Q: What is the target, and where does the binder sit?

A: It is L,D-transpeptidase 1 from Mycobacterium tuberculosis, an enzyme that cross-links the cell wall. A 65-residue minibinder is modelled against a site made of loops, strands and a short helical stretch. All structures and outcomes here are computed predictions, untested by experiment.

Q: Here is the target sequence: AVPPLQPIPGVASVSPANGAVVGVAHPVVVTFTTPVTDRRAVERSIRISTPHNTTGHFEWVASNVVRWVPHRYWPPHTRVSVGVQELTEGFETGDALIGVASISAHTFTVSRNGEVLRTMPASLGKPSRPTPIGSFHAMSKERTVVMDSRTIGIPLNSSDGYLLTAHYAVRVTWSGVYVHSAPWSVNSQGYANVSHGCINLSPDNAAWYFDAVTVGDPIEVVG

And here is the starting binder: DIEKGWSPKQKELLEENRRALKEFKQDMDDPEAMKRYVDANKKLIKELGPKSKKAQEVVDEWPPI

This is the structural model for those sequences.
Amino acid sequence: AVPPLQPIPGVASVSPANGAVVGVAHPVVVTFTTPVTDRRAVERSIRISTPHNTTGHFEWVASNVVRWVPHRYWPPHTRVSVGVQELTEGFETGDALIGVASISAHTFTVSRNGEVLRTMPASLGKPSRPTPIGSFHAMSKERTVVMDSRTIGIPLNSSDGYLLTAHYAVRVTWSGVYVHSAPWSVNSQGYANVSHGCINLSPDNAAWYFDAVTVGDPIEVVG
Amino acid sequence: DIEKGWSPKQKELLEENRRALKEFKQDMDDPEAMKRYVDANKKLIKELGPKSKKAQEVVDEWPPI
């Protein structure tokens, strides 16, 4: 028999993985094997269930990749069920570990389930290179990252050029904003914003946050 | 020129700061160059007064790193 036409392509992956424990800002990401032509049909086929009705919205980030982003964080310690076509899986959220970077206060404050654990002196982007304001999440953790200004079109010999190894790095944006150890700017942390957009912390504070943070934990940047 | 009207000591520390920065940028993973840069920043800001307008002008001049 001729198989019926598939209006929705097959599922290549669903993130978070089945059984994972992630931060309360982690989106549900569905990757399809081929480009999607009927996005609304795909959106109707994705079922997200929590014990309480968590609302969110869809964002298409590639022709074959869609995200479901909660409007307000997932509740902490909550099982989230994800159904896509015949695939069913689930993940759990951990603590609400929320980092708030304040441009005006020069701080990075981390709380867990509403209790402040640490307020850290920070140096964010200079006014000419501002840290973007908004709601983000810890995208990845890397013990070291080479930060090379040439990757964003700035020559090394420019006054704005840099080539350095950053330690205890937590990615905030695809464009290259990180929370990381920045021993070169410790005199500015808490007092002035001097970075190229990253959230600069002391080595001890960066290591602490790196150890505490889970992928999907919220990172909020405020004015 | 941000140093117009500064004392000779303030100008000396600014020159030291700029020299340390130049050395640091040659190899930003060199811990000795980084330490000299951090120490030069500290000395300059202490001399100017951390909340002074002069200190703010110096901070504004530093490269975005």

How do they meet?

A: Binder F24, M34 and V38 gather around target W184, while binder M28 and D29 lie along target Y162 to T165. The binder's tail, ending in P64 and I65, reaches target H196 and N200. This design is the first reference, and each candidate is built on the reference of the moment.

Q: What does K25→M + M34→Q + V38→N do to affinity?

A: It lowers predicted affinity slightly. M25 trades lysine's hydrogen bonds to the target backbone for packing on target P183 and W184. The polar Q34 and N38 lose their predecessors' packing on W184, and the binder shifts.

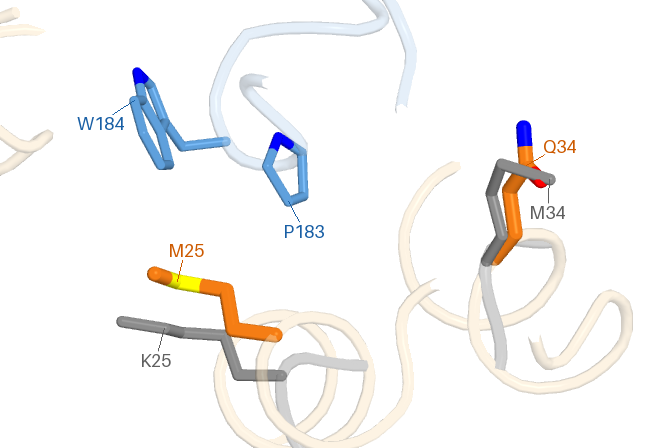
K25→M + M34→Q near target P183 and W184, with old side chains gray, new ones orange and target residues blue. Only one of the repeated predictions is pictured each time, with dashes for its possible hydrogen bonds; the discussion ignores those that don't recur across predictions.

Q: Is K35→R + W62→Y + P64→I a gain, a loss or neutral?

A: A large predicted loss. Binder W62 and P64 originally touch target K126, while K35 has no steady partner. The candidate cannot be placed reliably, so its contacts offer no explanation.

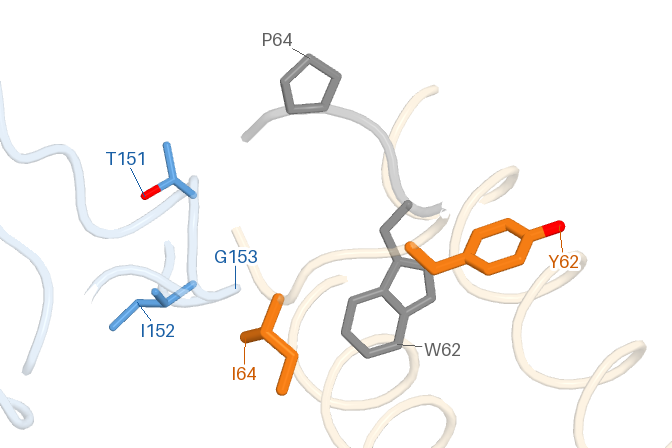
P64→I + W62→Y, overlaid near target T151, I152 and G153.

Q: Which binds more strongly, W62→T + P64→K + I65→E or the reference?

A: The reference, by a wide predicted margin. The binder sits differently: T62 finds target N187, K64 has no lasting contact, and E65 loses the backbone hydrogen bonds to target W184, V194 and N200. Charged side chains may suit this nonpolar tail poorly.

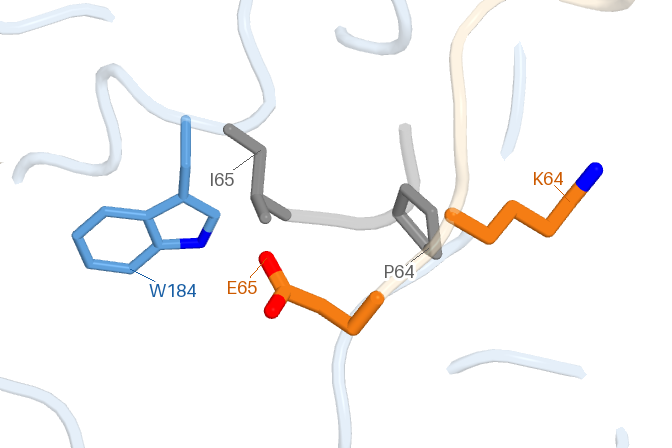
I65→E + P64→K, overlaid near target W184.

Q: Does binding rise after Q10→E + F24→W + V59→F?

A: Yes, it is predicted to rise, and this becomes the reference. Where valine only grazes the target, F59 packs against target S188, Y191 and A192, plausibly because its ring reaches farther. W24 keeps the aromatic contact with target W184, and E10 stays off the interface. No mutation can take sole credit.

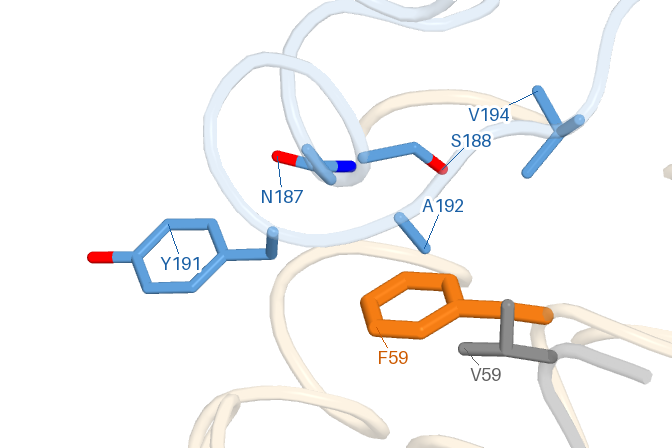
V59→F beside target S188, Y191 and A192.

Q: Does W24→Y + W62→Y + P64→K bind less well than the reference, or at least as well?

A: Far less well, by prediction. Y24 stays on target W184, and Y62 joins it. K64 engages target H196 more closely than proline does, but brings its positive charge near target K126, which may repel it.

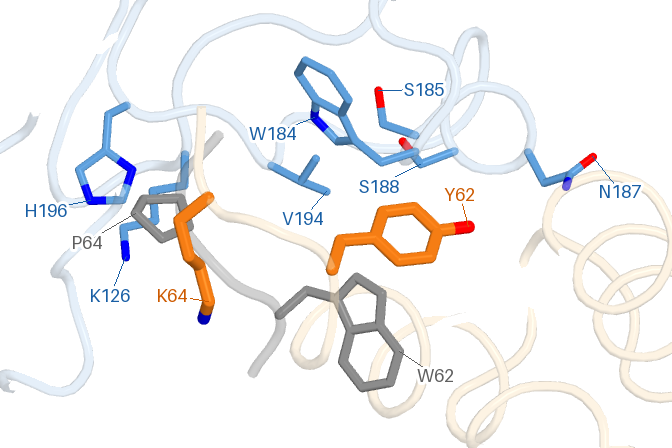
P64→K + W62→Y with target K126, W184 and H196.

Q: How does K25→D + K42→Y + P64→Y affect affinity?

A: Predicted affinity holds steady, and the reference stays. D25 gives up lysine's hydrogen bonds. Y42 settles against target N187, while Y64 packs on target Y162 and H196 and hydrogen-bonds to the backbone of target D160 to Y162. Gains and losses may cancel.

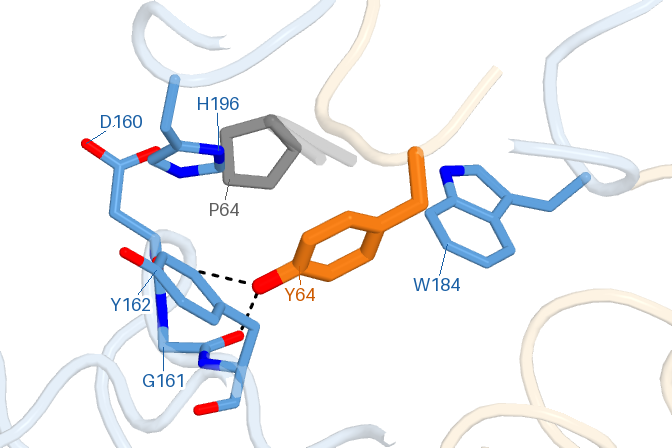
P64→Y, overlaid near target D160, Y162 and H196.

Q: How would you label M34→Y + Y37→M + P64→D: gain, loss or neutral?

A: A heavy computed loss. The mutations replace M34, which rests on target P183 and W184, along with lightly engaged Y37 and P64. No dependable pose emerges, leaving the cause open.

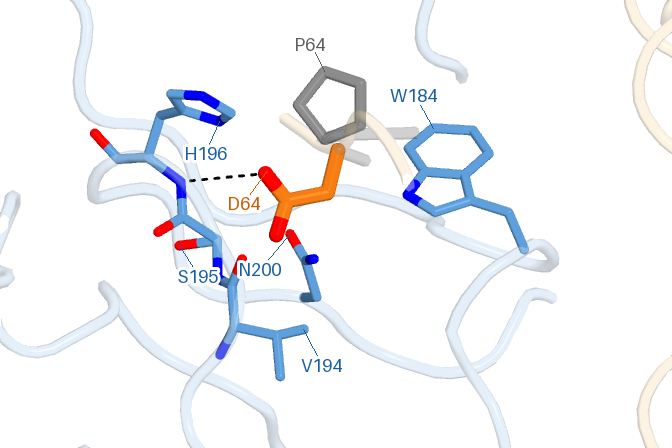
P64→D, overlaid near target W184, H196 and N200.

Q: How does D29→I + Q56→T + P64→W rank against the reference?

A: The reference is predicted to bind much more strongly. W64 gains packing on target Y162 and H196, but I29 loses aspartate's hydrogen bonds to target T165, and T56 loses a faint contact. The added packing perhaps cannot replace that polar anchor.

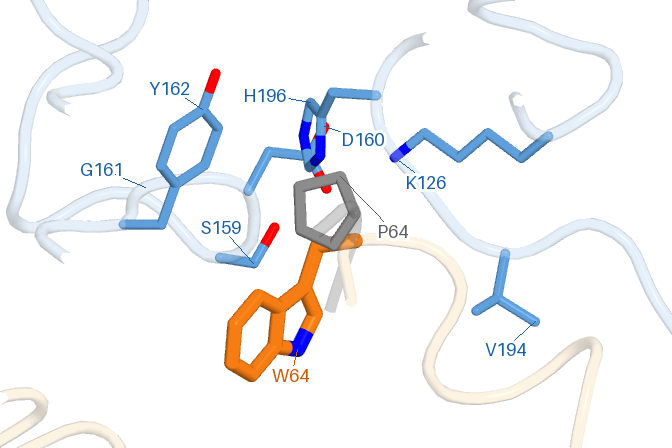
P64→W beside target D160, Y162 and H196.

Q: Does binding go up with K25→F + F59→L + P63→F?

A: No, it falls sharply in the model. In the reference, K25 hydrogen-bonds to the target backbone and F59 lies against target Y191. The candidate's placement is too uncertain to show what replaces those contacts.

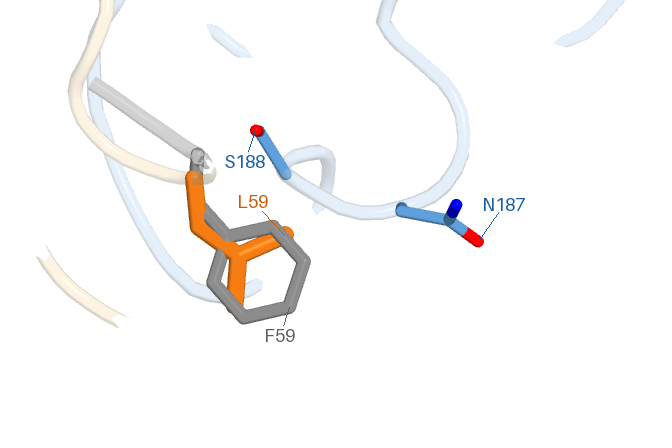
F59→L, overlaid near target N187 and S188.

Q: Is M28→Y + D29→M + F59→L weaker than the reference, or at least its equal?

A: It is predicted to be far weaker. Each mutation alters an interface residue: M28 and D29 cover target Y162 to T165, and F59 meets target S188, Y191 and A192. Without a trustworthy pose, the loss cannot be traced further.

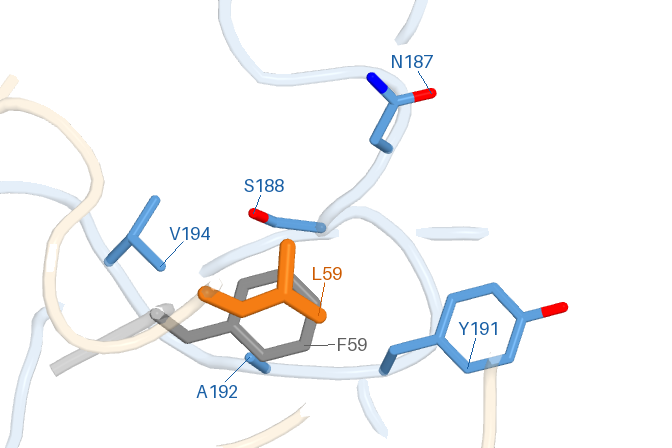
F59→L with target S188, Y191 and A192.

Q: What happens to affinity with M28→L + N41→Q + I45→M?

A: Predicted affinity rises, making this the new reference. L28 keeps methionine's packing on target Y162 and L164 but leaves L163. Q41 packs against target N187 where asparagine forms a hydrogen bond, and M45 just reaches the same residue. These small changes do not clearly explain the gain.

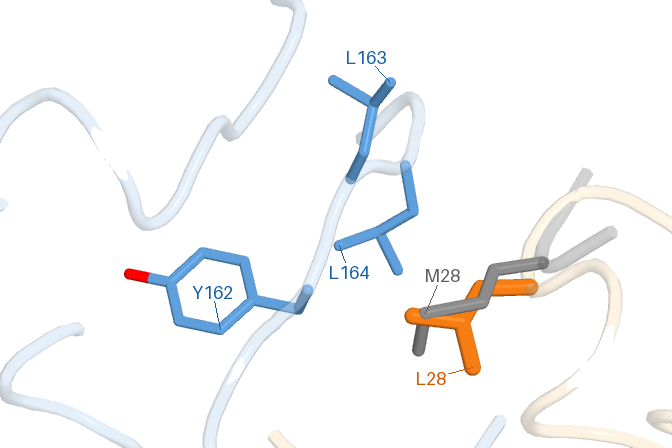
M28→L beside target Y162, L163 and L164.

Q: Does W6→M + D60→M + P63→S count as gain, loss or neutral?

A: A predicted gain, and these mutations carry forward too. S63 leaves target K126, stays on V194 and adds a hydrogen bond from its backbone to target H196. M60 now brushes the target, while M6, like the tryptophan, has no steady contact. Removing proline's constraint may help the tail settle, since binder P64 also gains packing on target Y162.

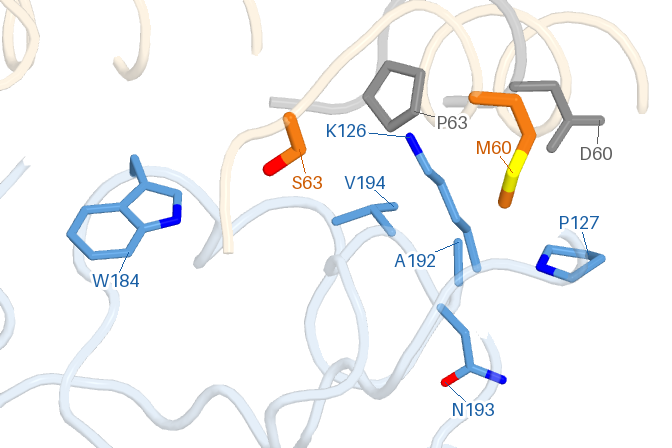
P63→S + D60→M with target K126, P127 and V194.

Q: Between L28→M + S63→K + I65→M and the reference, which binds more strongly?

A: The reference, according to the model. M28 trades target L164 for L163, and K63 keeps the backbone bond to target H196. M65 reaches target H196 and C198 but loses isoleucine's packing on L164, H180 and W184. A compact, branched side chain may fit that pocket better.

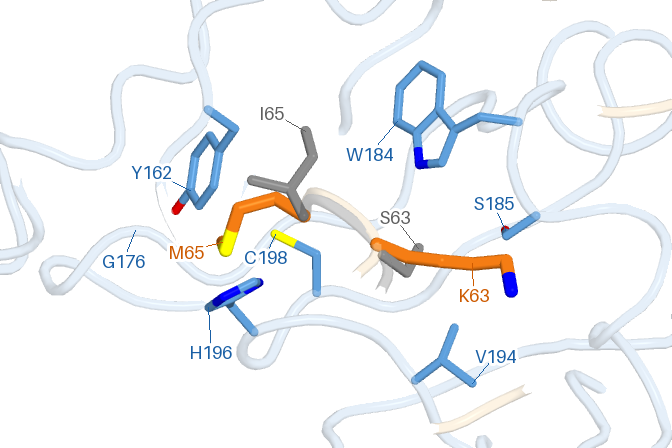
I65→M + S63→K with target Y162, W184, H196 and C198.

Q: Does F59→V + W62→Q + S63→F raise binding?

A: No, predicted binding drops steeply. V59 leaves phenylalanine's patch, Q62 loses the hydrogen bond to target S159, and F63 lies on target L164 and W184 instead of V194. The binder shifts, and its L28 and D29 lose their packing on target L164, perhaps displaced by the new ring.

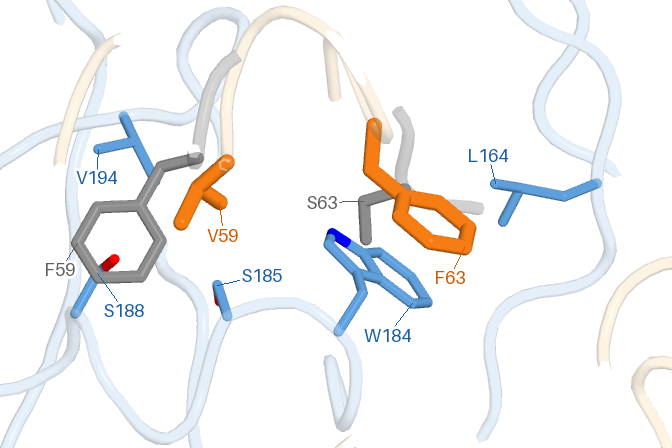
F59→V + S63→F, overlaid near target L164, W184 and V194.

Q: Does W24→F + L28→M + M60→L bind less well than the reference, or at least as well?

A: About as well, by prediction, so the reference stands. F24 still meets target W184, M28 adds target L163, and L60 turns a glancing contact into packing on target K126 and V194. Contacts lost by binder P64 and I65 may offset those additions.

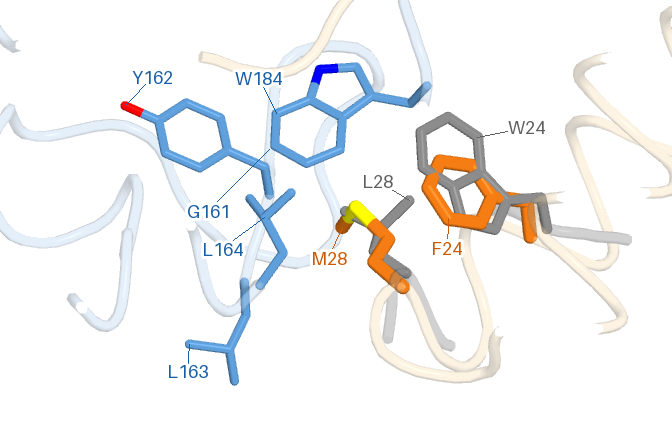
L28→M + W24→F with target Y162, L163, L164 and W184.

Q: What does L28→P + Q41→H + F59→L do to affinity?

A: It greatly lowers predicted affinity. P28 loses target Y162, and neither H41 nor L59 packs on target N187, though H41 keeps a hydrogen bond there. Binder P50 and Q56 also let go of target Y191, suggesting a loosening across the interface.

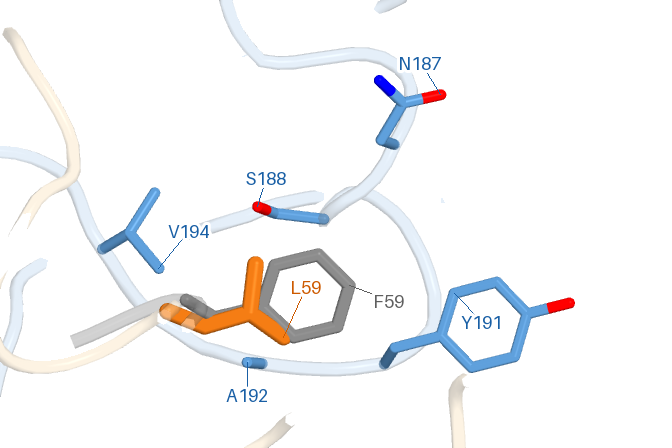
F59→L beside target N187, S188, Y191 and A192.

Q: Gain, loss or neutral for K25→S + M34→W + Q56→M?

A: A large modelled loss. In the reference, K25 skims target S159, M34 packs on target P183 and W184, and Q56 hydrogen-bonds to the backbone of target Y191. Tryptophan may be too bulky at 34, but there is no reliable pose to confirm it.

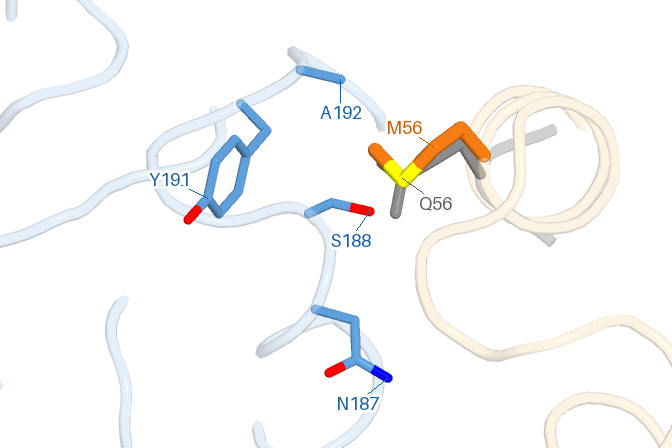
Q56→M, overlaid near target Y191 and A192.

Q: Which design comes out best overall?

A: The one carrying W6→M + Q10→E + F24→W + M28→L + N41→Q + I45→M + V59→F + D60→M + P63→S. It is predicted to bind far better than the start, with a confidently modelled interface.

Its sequence is: DIEKGMSPKEKELLEENRRALKEWKQDLDDPEAMKRYVDAQKKLMKELGPKSKKAQEVFMEWSPI

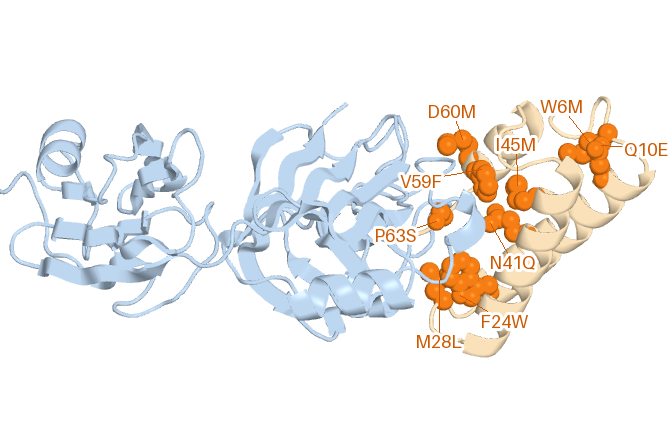
The final complex, with the target pale blue, the binder pale orange and side chains that differ from the start as orange spheres.

Q: What does this target want from a binder?

A: The mutations come in groups, so preferences at single positions are inferences. The predictions favor nonpolar cover for target W184: tryptophan or phenylalanine at binder position 24, with M34 and V38. Along target Y162 to T165, they favor leucine or methionine at binder 28 and a hydrogen-bonding D29. Around target N187 to A192, they favor the ring of binder F59, with Q41 and Q56 supplying hydrogen bonds. In the binder's tail, they favor S63 and P64, whose backbones bond to target H196, and a branched I65 among target M147, Y162, L164, H180 and W184.

The predictions disfavor candidates that shrink F59, make 29 hydrophobic, put an aromatic ring at 34 or 63, place proline or tyrosine at 28, or add a charged side chain at 64 or 65. Of the replacements for binder P64, only tyrosine appears in a candidate that keeps its predicted affinity.